# Side-chain swaps in a minibinder against a Gardnerella Clp protease N-terminal domain-containing protein

Target sequence: MEQKFTTLAQDALSDAVQSAAAAGNAQVDTLHLADALLRQEQGVVRALIAQAGADAQQIGSEIRNALVALPSSTGSTTTKPDASRQLLSALSQAEKEMRAMGDEYVSTEHMLIGIVASAPNAVADIFKKHNVSADALRKAVPTVRGGAKVTSPDAEGNYKALEKYSVDMTARAREGKLDPVIGRDQEI

Starting binder: SSEEERERRRRRNLRLLRALFRKLFEANKKDKNKGGSNGSKKGRREALKKLLKALLKMSKEAEEEQD

Backbone model:
Amino acid sequence: MEQKFTTLAQDALSDAVQSAAAAGNAQVDTLHLADALLRQEQGVVRALIAQAGADAQQIGSEIRNALVALPSSTGSTTTKPDASRQLLSALSQAEKEMRAMGDEYVSTEHMLIGIVASAPNAVADIFKKHNVSADALRKAVPTVRGGAKVTSPDAEGNYKALEKYSVDMTARAREGKLDPVIGRDQEI
Amino acid sequence: SSEEERERRRRRNLRLLRALFRKLFEANKKDKNKGGSNGSKKGRREALKKLLKALLKMSKEAEEEQD
């Protein structure tokens, strides 16, 4: 069975890999993935943390501090890290979260919840310090998604763009034109 | 012998992961150098799909070993 990931989920993992390699870390860890998720301006992760009652900026700072504390074996930027056991566990849990929500793609919210729910790991410890449980994050998902389901590779972009796109379609319908030349970027 | 088989699987999985991480790193480097063209974006996404598939499979294998 082939598991699908949203574009933003794929980008977060790619960014995590690049970060670990650039820092000379031996493994891509949940710290690298969580940092990548928190840095995504178009992602849902910061909003999810805020909805769960915590300060996403403070959590992000603590994750970055923990990243700096990781062993670095070289000054080279060409290090090719492996996956940590904690990262593997978090990704397996993210799939379980996706299925539990009735979604079809593993998205950035599933990845964050998967990290926190698959304790012990350094990211889960930080969230526990801030009194954010995996359940609190799960409860926050419907509010952030507005009832949407993850059924396409670009679902997270659609959480925010649905309102904007609806306004644009109304204006075009008033003019009597619908045109398939709409752009393909994820900011809509 | 079952411990030896688990060790061989873990070493094989580690070598596969390193190869997939290398391919993703090279694909990201090409994508950055070409300014995100369609060809370089497709190469990055293909490498990511392979890596994610392998990571998820290895995670499921680890769960089965503990159960």
């Amino acid at each position: 069975m082939e598991q699908k990931f949203t574009t933003l989920a794929q980008d977060a993992l790619s960014d995590a890999v690049q970060s670990a390699a650039a820092a000379g870390n031996a493994q891509v860890d949940t710290l690298h993935l969580a940092d990548a998720l928190l840095r995504q301006e178009q992602g849902v992760v910061r909003a999810l943390i805020a909805q769960a009652g915590a300060d996403a900026q403070q959590i992000g700072s603590e994750i970055r501090n923990a990243l700096v504390a990781l062993p670095s074996s070289t000054g080279s930027t060409t290090t090719k890290p492996d996956a940590s056991r904690q990262l593997l566990s978090a990704l397996s849990q993210a799939e379980k979260e996706m299925r539990a929500m009735g979604d079809e793609y593993v998205s950035t919210e599933h990845m964050l919840i998967g990290i926190v729910a698959s304790a012990p790991n350094a990211v889960a410890d930080i969230f526990k310090k801030h009194n954010v449980s995996a359940d609190a994050l799960r409860k926050a998902v419907p509010t952030v998604r507005g009832g949407a389901k993850v059924t396409s590779p670009d679902a997270e972009g659609n959480y925010k763009a649905l309102e904007k796109y609806s306004v644009d379609m109304t204006a075009r319908a008033r003019e009597g034109k619908l045109d398939p030349v709409i752009g393909r970027d994820q900011e809509i | 012998s079952s411990e030896e088989e688990r060790e061989r699987r873990r070493r094989r999985n580690l070598r596969l992961l390193r190869a997939l991480f290398r391919k993703l790193f090279e694909a990201n480097k090409k994508d950055k150098n070409k300014g995100g063209s369609n060809g370089s974006k497709k190469g990055r996404r293909e490498a990511l799909k392979k890596l994610l598939k392998a990571l998820l499979k290895m995670s499921k294998e680890a769960e089965e070993e503990q159960d």

All structures and binding effects described here are computational predictions, not measurements.

## 1. L48E

Carrying L48E, the binder is predicted to bind worse than the starting design, which remains the reference. The swap puts a negative charge in place of a hydrophobic side chain on binder helix 2. Neither design docks convincingly, so contacts cannot explain the loss.

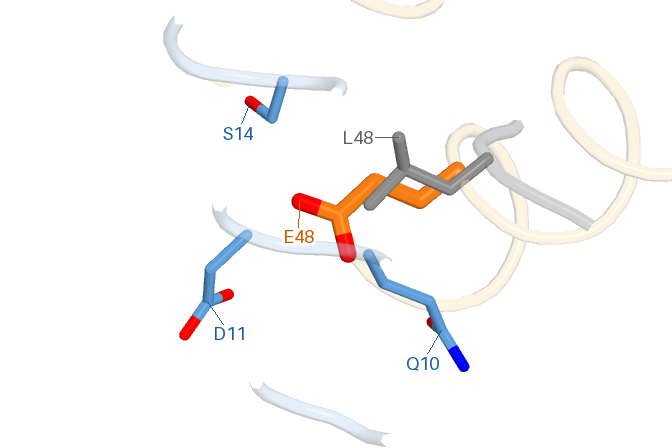
L48E near target Q10, D11 and S14, with the old side chain gray, the new one orange and target residues blue. Here and below, any dashes link polar atoms that lie close in one sampled model; only those that persist from model to model count as bonds in the text.

## 2. F25I/A62I

The F25I/A62I variant is predicted to bind better and becomes the reference. A credible pose now emerges: I25 on binder helix 1 rests against target V17, and I62 on helix 2 against target R85 and L88. Isoleucine plausibly suits both nonpolar contacts, but the effects of the swaps cannot be separated.

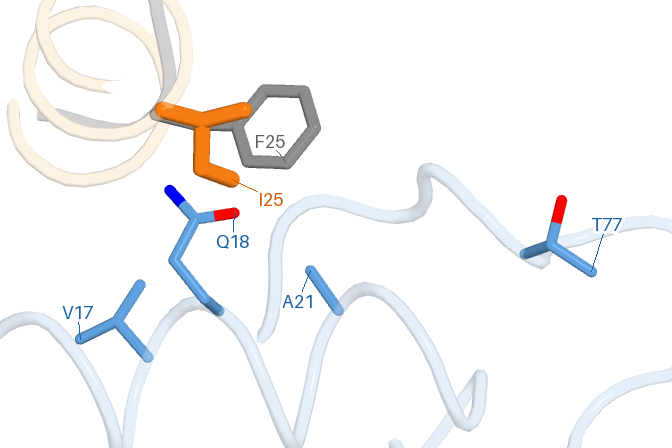
F25I near target V17, Q18 and A21.

## 3. R18K/R22H

With R18K/R22H on helix 1, predicted binding is looser, and the reference stays. Binder position 18 moves from grazing target K80 to lying against target D82. Binder H22 meets target K80 without the arginine's like-charge repulsion, and binder L24 gains target S14. These changes look helpful and leave the loss unexplained.

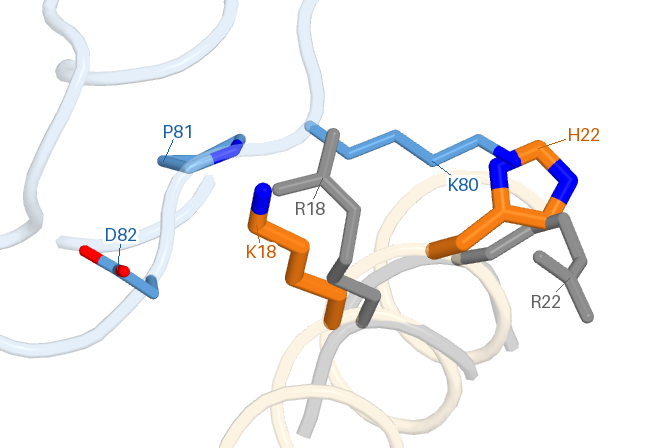
R18K/R22H near target K80, P81 and D82.

## 4. R45Y

I'd call R45Y a heavy loser for predicted binding, so it is dropped. Binder R45, on helix 2, forms a salt bridge with target D11. Tyrosine has no positive charge to offer, and the pose becomes uncertain, suggesting that this pair helps anchor the binder.

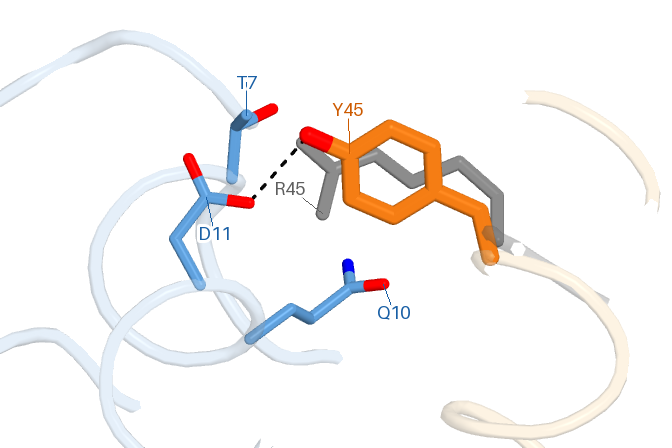
R45Y near target T7, Q10 and D11.

## 5. L48I

As a result of L48I, predicted affinity rises sharply, and this variant becomes the reference. Both side chains lie against target Q10 and S14, but neighboring contacts change. Binder R45 gains a hydrogen bond to target Q10, binder K49 also reaches that glutamine, and binder L24 meets target S14.

Isoleucine branches closer to the backbone and may seat helix 2 more snugly. Together with L48E, this suggests that the site prefers a nonpolar side chain of a particular shape.

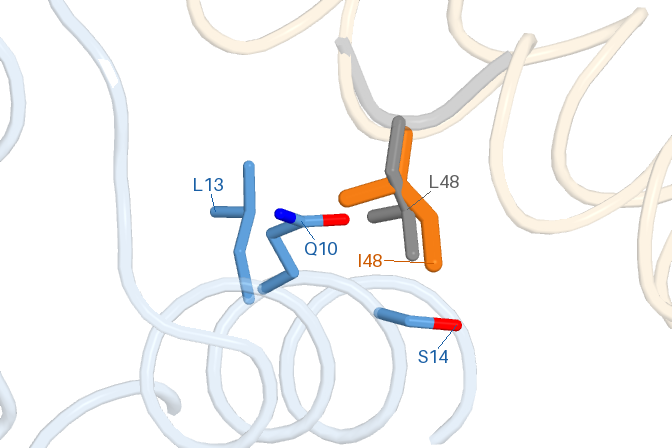
L48I near target Q10, L13 and S14.

## 6. I25L/R44P

For I25L/R44P, the computed outcome is strongly negative, and the reference stays. Binder L25 keeps target V17 and A21 and adds Q18, while binder I48 gains target L13. Binder P44, however, loses the arginine's salt bridge to target D11 and makes no lasting contact. Proline can also disrupt a helix, making it the likelier cause, though neither swap is tested alone.

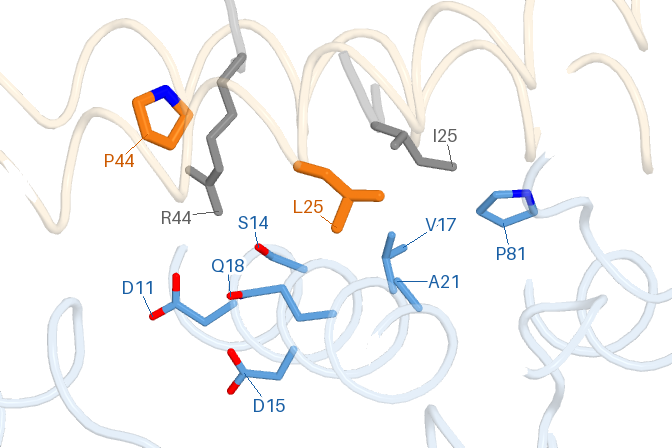
I25L/R44P near target D11, S14, V17, Q18 and A21.

## 7. L17A/L24K/R44K

Carrying L17A/L24K/R44K, the binder is greatly impaired in predicted binding, so the swaps are discarded. In the reference, binder L17 only brushes target D82 and A83, binder L24 lies against target S14 and V17, and binder R44 pairs with target D11. The variant has no reliable pose. Lysine preserves the charge at 44, but at 24 it brings charge to a largely nonpolar contact, one possible cause.

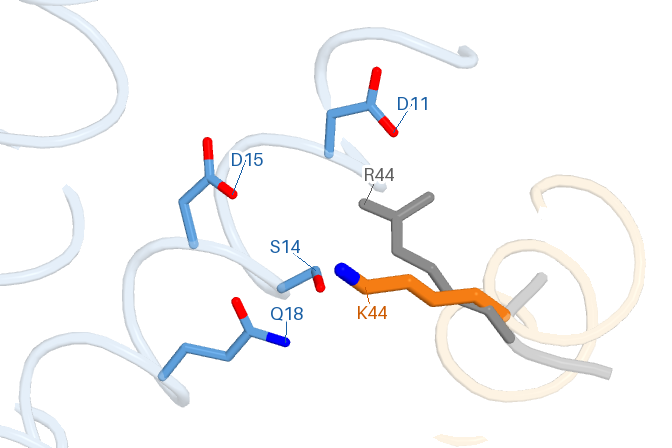
R44K near target D11, S14, D15 and Q18.

## 8. K49L/L56R/E63Y

The K49L/L56R/E63Y variant is predicted to bind far worse and is dropped. All the swaps alter contacts on helix 2: binder K49 touches target Q10, binder L56 touches target Q3 and E95, and binder E63 hydrogen-bonds to target S92 and forms a salt bridge with target K96. The variant no longer docks convincingly. Losing the glutamate's bonds or crowding in an arginine could each contribute.

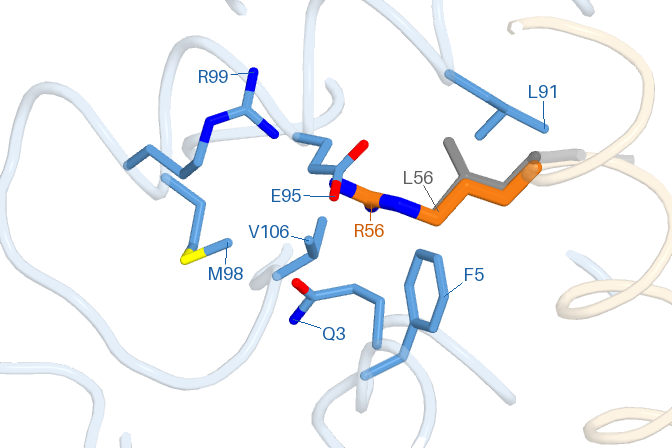
L56R laid onto the earlier design's pose, near target Q3, F5, L91 and E95.

## 9. L56I

With L56I, modelled binding is much looser, so leucine stays. The side chain shifts from target Q3 and E95 to target F5 and L91, and binder S59 gains a hydrogen bond to the backbone of target L88. These reasonable contacts do not explain the loss. Isoleucine's branching may fit poorly here, even though the same swap helps at binder position 48.

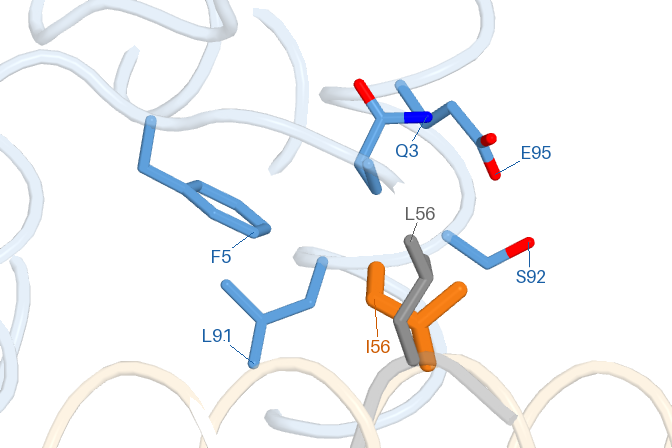
L56I near target Q3, F5, L91, S92 and E95.

## 10. F21I/L55M/K60Y

I'd call F21I/L55M/K60Y a predicted winner, and it becomes the reference. On helix 1, the smaller I21 keeps target P81 and D82 but gives up V17, V28 and A83. On helix 2, flexible M55 adds target L87 to the leucine's contacts with target L13, L88 and L91.

Binder Y60 trades a salt bridge with target E95 for a hydrogen bond to it, packs against target S92 and E95, and removes a like charge near target R99. Binder L52, L56 and S59 also gain contacts with target L91, S92 and the L88 backbone, respectively. A closer fit of helix 2 may explain the gain, but no swap is isolated.

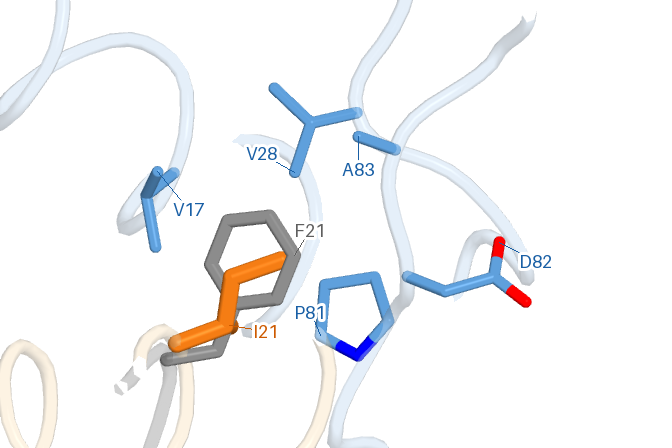
F21I near target V17, V28, P81, D82 and A83.

## 11. L14M/R18K

As a result of L14M/R18K, predicted affinity is neither gained nor lost, and the reference stays. Binder L14 and R18 both lie against target D82, the arginine forming a salt bridge. Their replacements only skim this target loop, which suggests that these contacts contribute little.

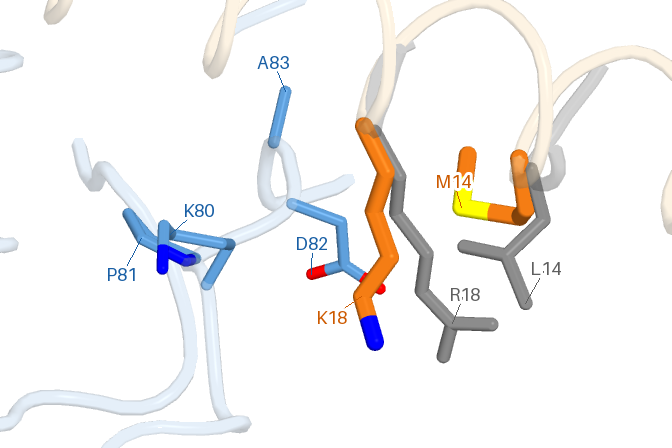
L14M/R18K near target K80, P81, D82 and A83.

## 12. L14E/S59G/E65L

For L14E/S59G/E65L, the computed outcome is flat, so none is kept. Binder E14 sets a like charge beside target D82. Binder G59 loses the serine's hydrogen bonds to target S92 and the L88 backbone, while binder position 65 has no stable contact either way. Binder K53 and L56 also shed contacts, and binder I62 gains target L88. The serine's bonds appear dispensable in this combination.

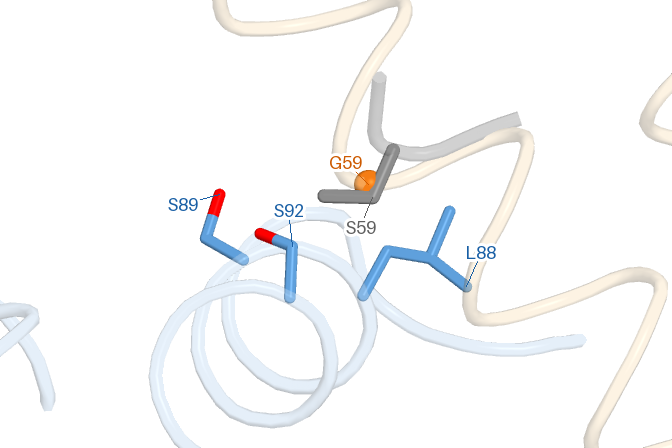
S59G near target L88, S89 and S92.

## 13. L14R/I21F

Carrying L14R/I21F, the binder is essentially unchanged in predicted binding, and the reference stays. Binder R14 touches target D82, as leucine does. Binder F21 regains target V17, V28 and A83, but binder N28 loses its hydrogen bond to target Q18, and binder L52 and K53 lose target L91 and E2. The gains and losses may cancel.

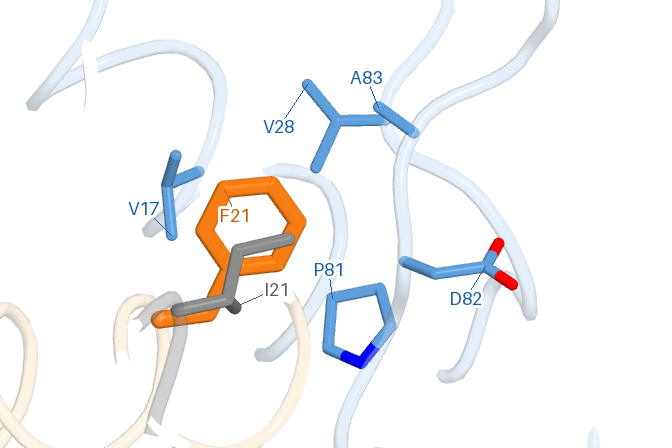
I21F near target V17, V28, P81, D82 and A83.

## 14. R44L/L51A/L56V

The R44L/L51A/L56V variant is predicted to bind worse and is dropped. Binder L44 cannot form the salt bridge to target D11. Binder A51 hardly reaches target L13, where leucine packs, and binder V56 keeps target Q3 and L91 but loses F5 and S92. Lost charge pairing and thinner packing probably outweigh new contacts from binder M58 and Y60.

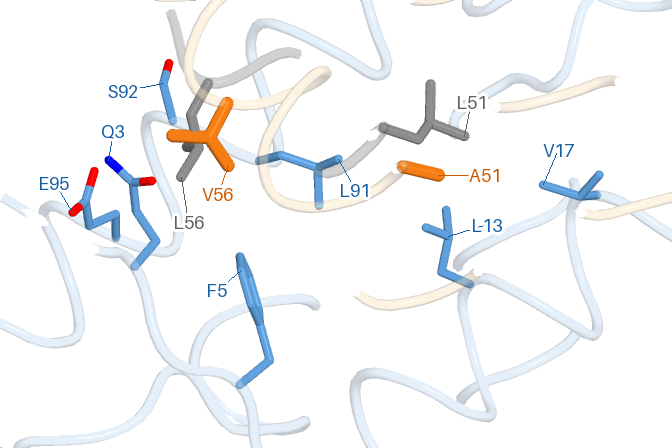
L51A/L56V near target Q3, F5, L13, L91 and S92.

## 15. R22E/N28I/L52V

With R22E/N28I/L52V, predicted binding is much looser, so the reference stays. Binder E22 turns repulsion with target K80 into a salt bridge. However, binder I28 cannot make the asparagine's hydrogen bonds to target S14 and Q18. The shorter binder V52 keeps target F5 but loses Q10, L13 and L91, and binder K49 and L51 lose contacts too. The new charge pair apparently cannot compensate.

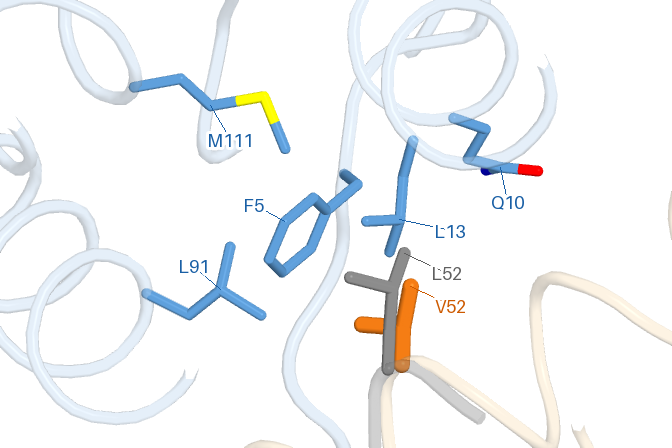
L52V near target F5, Q10, L13 and L91.

## 16. I21F/N28R/K53N

I'd call I21F/N28R/K53N a heavy loser for predicted binding, and it is discarded. Binder F21 again spreads onto target V17, V28 and A83. Binder R28 keeps the hydrogen bond to target S14, loses the one to Q18 and pairs with target D15. Binder N53 stays against target E2 and adds a hydrogen bond to the target Q3 backbone.

Meanwhile, binder R44 loses its salt bridge to target D11, and binder L56 and S59 lose contacts. Since I21F also appears in a neutral variant, suspicion falls more on the other swaps.

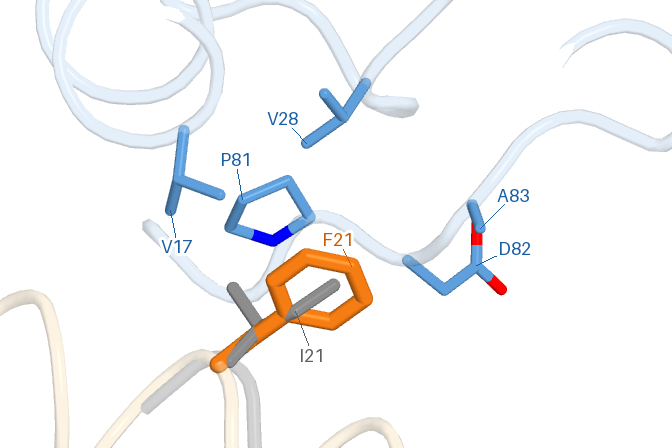
I21F beside target V17, V28, P81, D82 and A83.

## What this target wants from a binder

The best design is variant 10, which carries F21I/F25I/L48I/L55M/K60Y/A62I. It has a confidently modelled interface and is predicted to bind far better than the start.

Final binder: SSEEERERRRRRNLRLLRALIRKLIEANKKDKNKGGSNGSKKGRREAIKKLLKAMLKMSYEIEEEQD

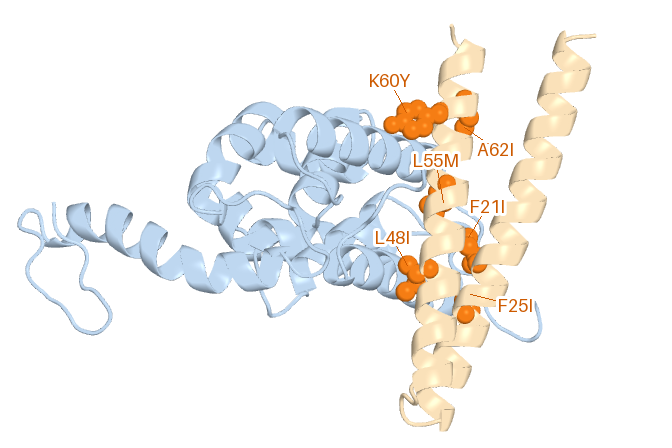
The final complex, with the target pale blue, the binder pale orange and side chains that differ from the start as orange spheres.

The predictions favor a nonpolar face on binder helix 2, with L51, L52, M55 and L56 covering target F5, L13, L87, L88 and L91. Shape matters: single swaps support isoleucine at binder position 48 and leucine at 56. On helix 1, binder L24 and I25 add nonpolar packing against target V17.

Around this core, they favor binder R45, and probably R44, opposite target D11. With support only from combined swaps, they also favor binder N28 hydrogen-bonding to target S14 and Q18, binder Y60 and E63 facing target S92, E95 and K96, and binder I62 against target R85. Binder positions 14, 18, 21, 59 and 65 appear more tolerant.

The predictions argue against shrinking or charging the nonpolar core, removing the arginines facing target D11, or putting proline in helix 2. An extra salt bridge at the edge does not rescue variants that lose these central contacts.